Researcher: The target is a phage tail terminator protein from Candidatus Accumulibacter.

Target sequence: MLGLEPLLRARLAEIPGLTGVYGAPDEVESGSARKVPPCLFVRWGGYHVIERAHGHKSVRVDSRWHVVLVLHNNLDPADGSPARADAATLLDAVLAKLLGWRPGSGYGPLALADEAKPPTYRAGVLRFPIAVTSQLVVSGS

Starting nanobody, numbered sequentially: QVQLQESGGGLVQPGGSLRLSCAASGSGFSNYILGWYRQPPGKQREWVATILISGQANYADSVKGRFAISRDNAKNTVYLQMNDLKPEDTAVYYCNAFQILGNSWGQGTQVTVSS

The predicted pose of the binder on its target:
């Protein structure tokens, strides 16, 4: 299930304008302030079982992933529209890269999750969480 | 949709400086995220620097402190000032202009750092 992280990071690294795409340990250890925005953090959000088969030897899961866009909110008092345009541009680019994308390696196409979390703002930094899901089959021996 | 043309590349000795320019034609330049990328000989293209619509500039670790990106929206031009050049900076440098409906690249300009 966690094998999707490097695929997500590689896919998202194609977006122009990002300083980097990082995993959850980087975010926790260093905090968002230590990585220079604009950047993405990718973390696993758990799983939900969709279907069990073969006496529970085979399970289809919906694996949840959080992608958090982090920006400086450097509002020019005279014109805040450039910062909003940056956020809109980068956020839409994340969605364009992920929605319907097939990572391969047994991971199904990415879909937007049924979660709507608002952006948060702290100390001049905006955080935009996006949740996506990918289905996979997990098998026992 | 914008069209991009780089200039200012050339041969320079280690420790030298160059300034790359990228002129854009077309509309909407001020609404693009702008960047510089480079492709070293025999390697894949890599990110060098980005300047956001807001004017925030960001750099790859390998060039931080030596390179400076800037934009002039009145002249539809993005610049890369390259100082303290090293042999590993040898590459074709590409200008990029990005927004959701368009992703434009220049033809590239060669930078060679050799003694």
């Amino acid at each position: 299930m966690l094998g999707l992280e490097p695929l997500l990071r590689a896919r998202l690294a194609e977006i122009p304008g990002l300083t980097g795409v990082y995993g959850a340990p980087d975010e926790v250890e260093s905090g968002s302030a230590r990585k220079v925005p604009p950047c993405l953090f990718v973390r696993w959000g758990g799983y939900h079982v969709i279907e069990r088969a073969h006496g529970h030897k085979s399970v289809r899961v919906d694996s949840r992933w959080h992608v958090v866009l982090v920006l400086h909110n450097n509002l020019d008092p005279a014109d805040g529209s450039p910062a909003r345009a940056d956020a809109a541009t980068l956020l839409d680019a994340v969605l364009a890269k992920l929605l319907g994308w097939r990572p391969g390696s047994g991971y199904g196409p990415l879909a937007l999750a049924d979660e709507a979390k608002p952006p948060t703002y702290r100390a001049g930094v905006l955080r935009f969480p996006i949740a996506v899901t990918s289905q996979l089959v997990v098998s026992g021996s | 949709q914008v069209q991009l043309q780089e200039s200012g590349g050339g041969l320079v000795q280690p420790g030298g400086s160059l300034r790359l320019s990228c002129a854009a034609s077309g509309s909407g330049f001020s609404n693009y995220i702008l960047g510089w990328y480079r492709q070293p000989p025999g390697k894949q293209r890599e990110w060098v620097a980005t300047i956001l619509i807001s004017g925030q500039a960001n750099y790859a670790d390998s060039v931080k402190g030596r390179f400076a990106i800037s934009r002039d929206n009145a002249k539809n031009t993005v610049y890369l000032q390259m100082n303290d050049l090293k042999p590993e900076d040898t590459a074709v440098y590409y200008c990029n202009a990005f927004q959701i409906l368009g992703n434009s690249w220049g033809q590239g300009t060669q930078v060679t750092v050799s003694s």

Modeller: All structures and outcomes here are computed predictions, not laboratory measurements.

Researcher: The first trial is I33H, in the binder's CDR1, where Ile33 rests against the target's Thr89 and Leu90. What happens?

Modeller: It is predicted to destabilize the complex greatly, and no reliable binding arrangement emerges. This patch of helix probably suits a nonpolar side chain better than a polar imidazole.

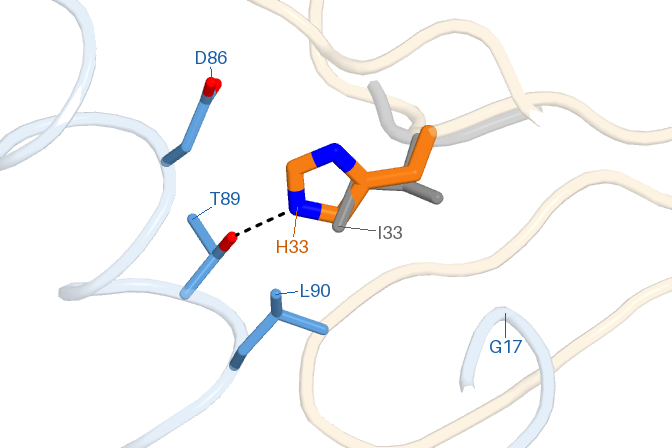
I33H near the target's Thr89 and Leu90, with the old side chain gray, the new one orange and target residues blue. Here and below, any dashes link polar atoms that lie close in one sampled model; a bond that most other predictions lack is treated as absent in the text.

Researcher: In CDR2, Gln56 hydrogen-bonds to the backbone of the target's Pro37. What about Q56E?

Modeller: Predicted binding is essentially unchanged. Glu56 instead contacts and hydrogen-bonds to the target's His72, so one interaction may replace another. The starting design remains the parent.

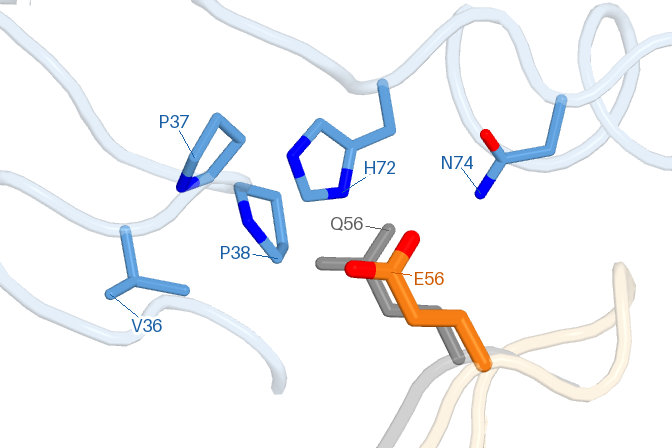
Q56E with the target's Pro37 and His72.

Researcher: And N58V? CDR2's Asn58 lies against the target's Thr19.

Modeller: Predicted binding is improved, making this the new parent. Val58 keeps Thr19 and adds the target's Pro38. A compact nonpolar group plausibly suits threonine's methyl and the proline ring better than an amide does.

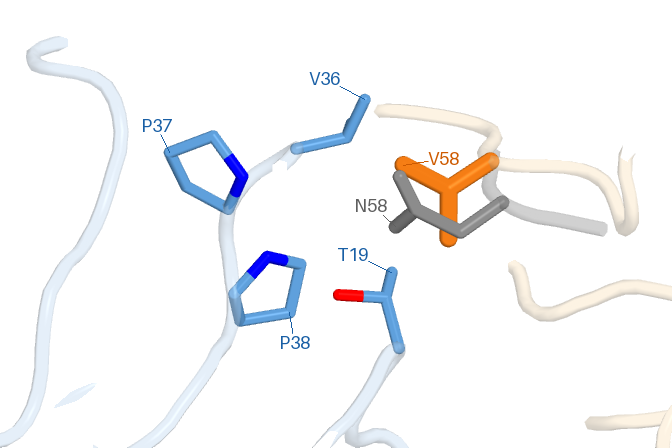
N58V with the target's Thr19 and Pro38.

Researcher: In this parent, Gln56 touches the target's His72. What does Q56W do?

Modeller: It is predicted to be neutral and is not kept. Trp56 also leans on His72, and its larger surface brings no evident advantage.

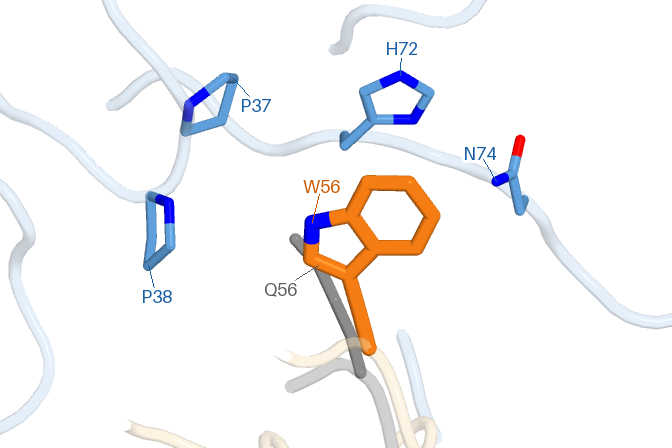
Q56W beside the target's His72.

Researcher: CDR2's Leu52 sits against the target's Pro38 and Asp86. How does L52R fare?

Modeller: Predicted binding is far weaker, with no dependable placement of the nanobody. Although Asp86 offers an opposite charge, a long, charged arginine probably cannot fill the space as leucine does.

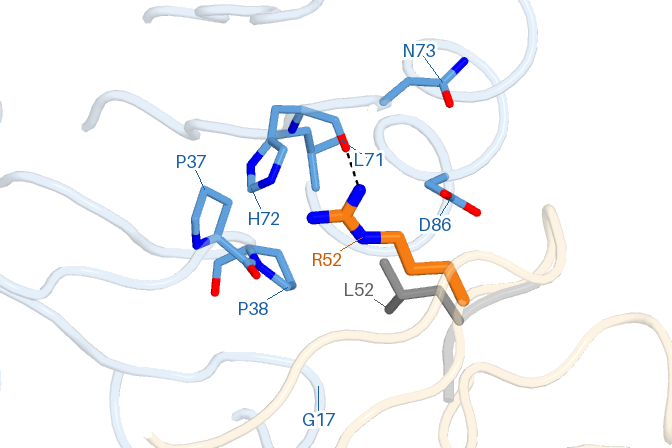
L52R with the target's Gly17, Pro38 and Asp86.

Researcher: What about T50D, where CDR2's Thr50 meets the target's Gly17?

Modeller: That is predicted to be strongly deleterious, again leaving the binding mode uncertain. Glycine exposes the loop's backbone, and burying a carboxylate there likely strips away its water with little compensation.

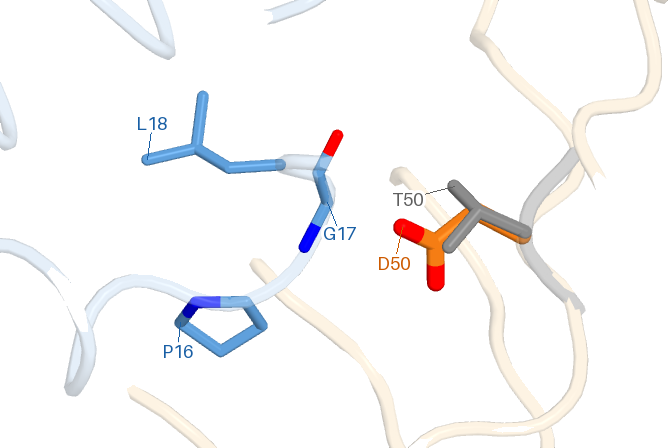
T50D laid onto the parent's pose, near the target's Pro16, Gly17 and Leu18.

Researcher: Take I33F, replacing the isoleucine that touches the target's Thr89 and Leu90.

Modeller: It is predicted to stabilize the complex and is carried forward. Phe33 keeps both contacts and reaches the target's Gly17 and Asp86, bridging loop and helix. That seems to outweigh lost packing of the binder's Trp47, Ile53 and Gln56 against Thr19, Asp86 and His72, respectively. Given the histidine result, the ring probably needs to be nonpolar.

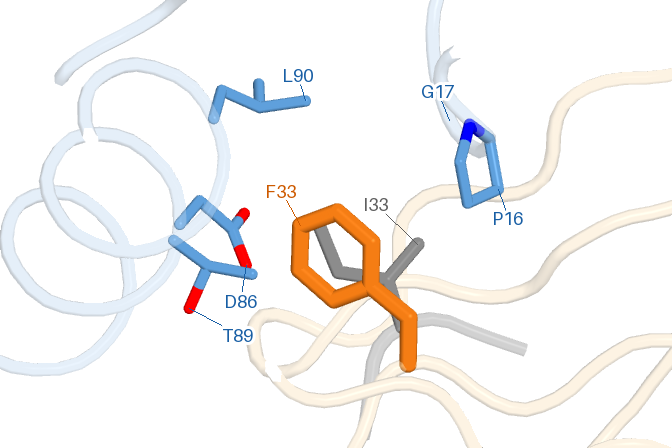
I33F with the target's Gly17, Asp86, Thr89 and Leu90.

Researcher: In CDR3, Ile100 contacts the target's Asp92. Does I100L matter?

Modeller: Predicted binding is about the same, so the parent stays. Leu100 retains Asp92, while the binder's Phe33 picks up the target's Pro16. Either isomer apparently serves here.

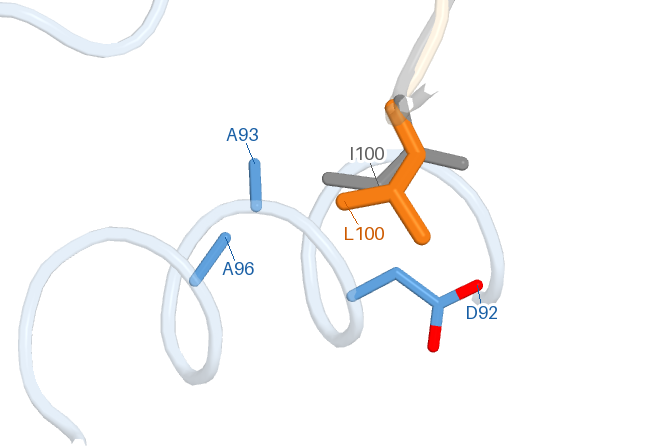
I100L near the target's Asp92 and Ala93.

Researcher: Leu52 now touches the target's Gly17, Pro38 and Asp86. What comes of L52M?

Modeller: Predicted binding is reduced. Met52 keeps Pro38 and Asp86, but both it and the binder's Phe33 lose Gly17. Hydrophobicity alone seems insufficient, and leucine's branched shape may matter.

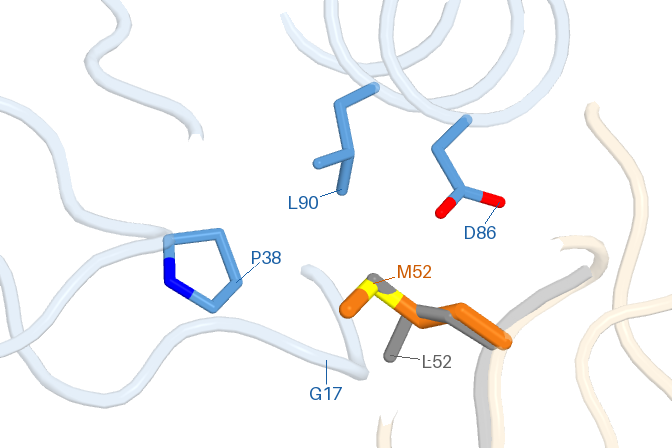
L52M with the target's Gly17, Pro38 and Asp86.

Researcher: And T50L, changing the threonine against the target's Gly17?

Modeller: The mutation is predicted to be deleterious. Leu50 still meets Gly17. The binder's Tyr37 gains a hydrogen bond to the backbone of the target's Pro16, while Trp47 reaches Thr19 and Phe98 reaches Ile15. However, Gln56 loses its bond to Pro37, and Phe98 leaves Thr89. The extra bulk may disturb the fit, so new contacts need not mean improvement.

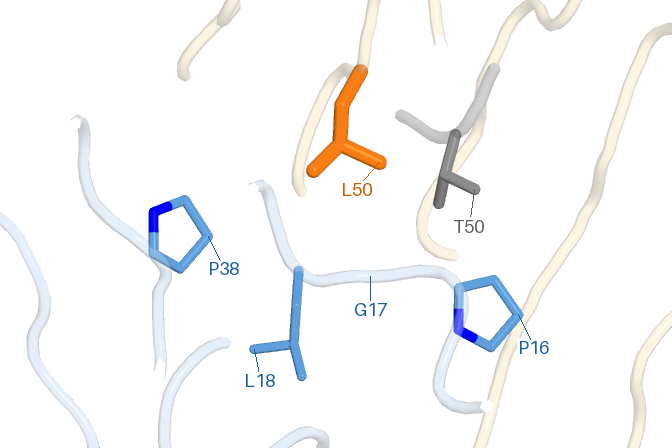
T50L beside the target's Pro16, Gly17 and Leu18.

Researcher: CDR2's Ser54 touches the target's Pro82 and hydrogen-bonds to Asp86 through both backbone and side chain. What does S54Y give?

Modeller: Predicted binding is much weaker. Tyr54 lies against Pro82 and Ala83, and the binder's Ile100 gains Thr89, but position 54 no longer hydrogen-bonds to Asp86. Serine's short reach probably lets its hydroxyl and backbone grip the carboxylate together.

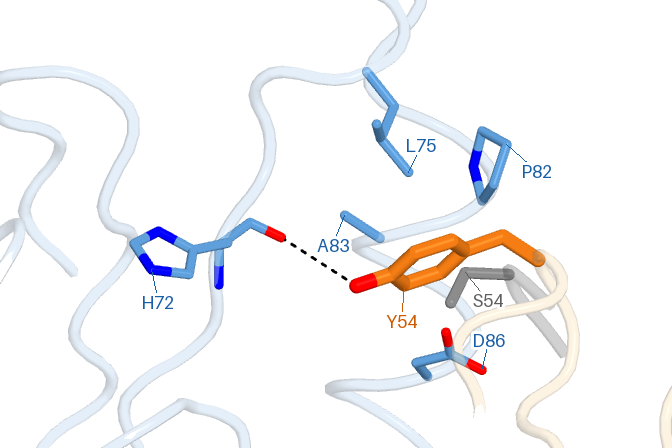
S54Y with the target's Pro82, Ala83 and Asp86.

Researcher: CDR3's Gln99 has no consistent contact with the target. What about Q99G?

Modeller: It is predicted to be beneficial and joins the parent. Gly99 only grazes the target's Thr89, but neighbouring Ile100 gains Ala88 and Thr89. The effect is probably indirect, with glycine letting the loop settle closer to the helix.

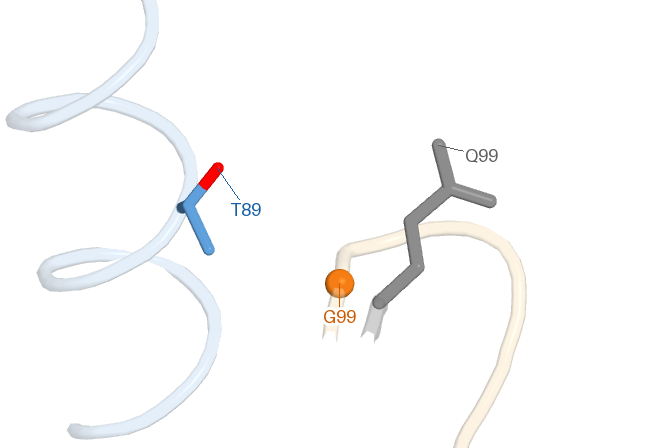
Q99G near the target's Thr89.

Researcher: How does V58G compare, given that Val58 rests on the target's Thr19?

Modeller: Predicted binding is weaker. Gly58 makes no lasting contact, although the binder's Leu52 regains the target's Pro38. Together with the asparagine comparison, this suggests Thr19 is best covered by a nonpolar side chain.

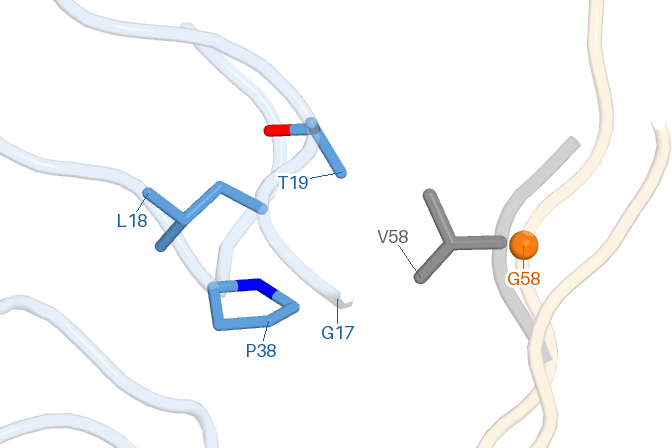
V58G with the target's Thr19 and Pro38.

Researcher: In the parent, Leu52 contacts the target's Gly17 and Asp86. What follows from L52A?

Modeller: It is predicted to destabilize the complex severely. Ala52 just brushes Asp86, while the binder's Phe33 loses Gly17 and Ile100 loses Thr89. The smaller residue likely leaves a gap that loosens the surrounding packing.

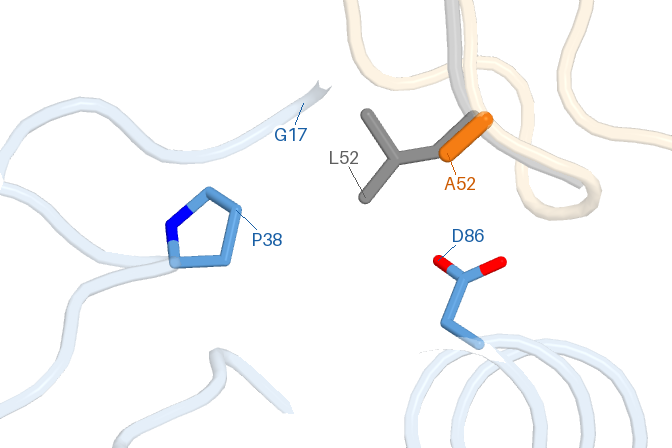
L52A with the target's Gly17, Pro38 and Asp86.

Researcher: And L52K, replacing that same leucine between Gly17 and Asp86?

Modeller: Predicted binding is greatly reduced. Lys52 touches Asp86 but not Gly17, and the nanobody shifts, costing Gln56 its bond to the target's Pro37 and Val58 its contact with Thr19. As with arginine, a positive charge apparently cannot substitute for leucine's fit.

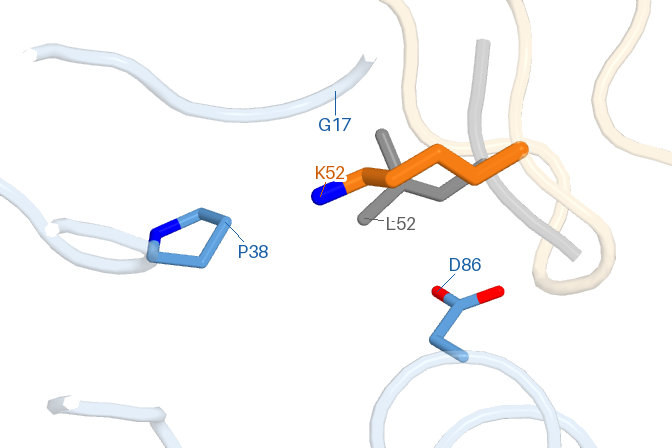
L52K with the target's Gly17, Pro38 and Asp86.

Researcher: CDR3's Phe98 spans the target's Pro16, Thr89 and Ala93. What does F98L do?

Modeller: It is predicted to be deleterious. Leu98 keeps Pro16 and Thr89 but misses Ala93, and the binder's Ile100 loses Thr89. The broader ring probably helps cover both loop and helix.

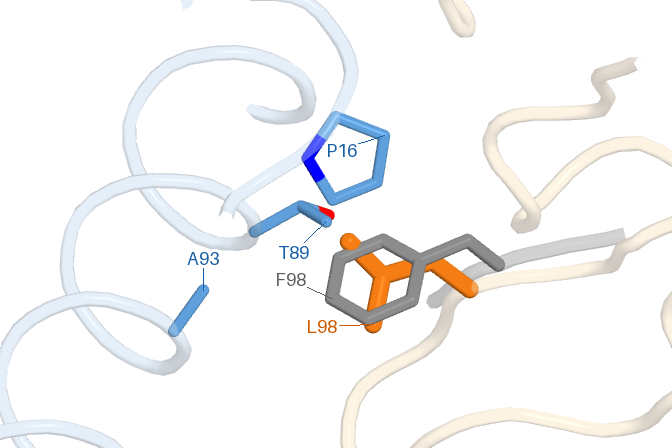
F98L with the target's Pro16, Thr89 and Ala93.

Researcher: Which design comes out best overall?

Modeller: The one carrying N58V, I33F and Q99G. Its predicted binding is far stronger than the starting nanobody's, and its interface is modelled with confidence.

Final sequence: QVQLQESGGGLVQPGGSLRLSCAASGSGFSNYFLGWYRQPPGKQREWVATILISGQAVYADSVKGRFAISRDNAKNTVYLQMNDLKPEDTAVYYCNAFGILGNSWGQGTQVTVSS

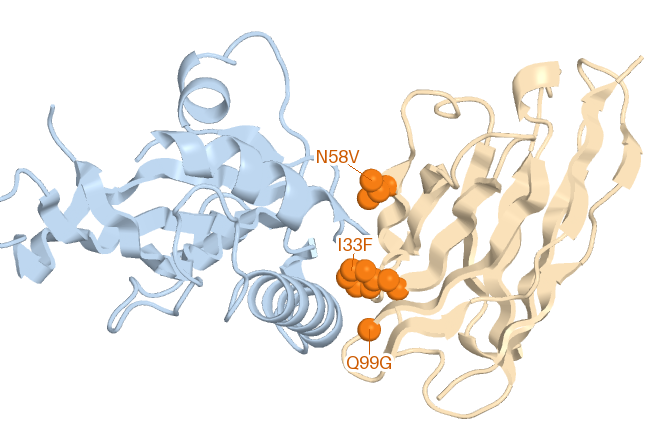
The final complex, with the target pale blue, the binder pale orange and the changed side chains as orange spheres.

Researcher: What does this target want from a binder?

Modeller: The predictions favor nonpolar coverage of the target's Pro16–Thr19 loop and the helical stretch from Pro82 to Ala93, anchored by hydrogen bonds to Asp86. On the binder, phenylalanines at 33 and 98 bridge loop and helix, leucine at 52 fits between Gly17 and Asp86, and valine at 58 covers Thr19. Small, uncharged threonine suits position 50. Ser54 and the backbone of Ile53 hold Asp86, while glycine at 99 seems to help Ile100 reach the helix.

Position 56 tolerates glutamine, glutamate or tryptophan, and 100 accepts isoleucine or leucine. The predictions argue against charge at 50 or 52, histidine at 33, extra bulk at 50 or 54, methionine at 52, and smaller side chains at 52, 58 or 98.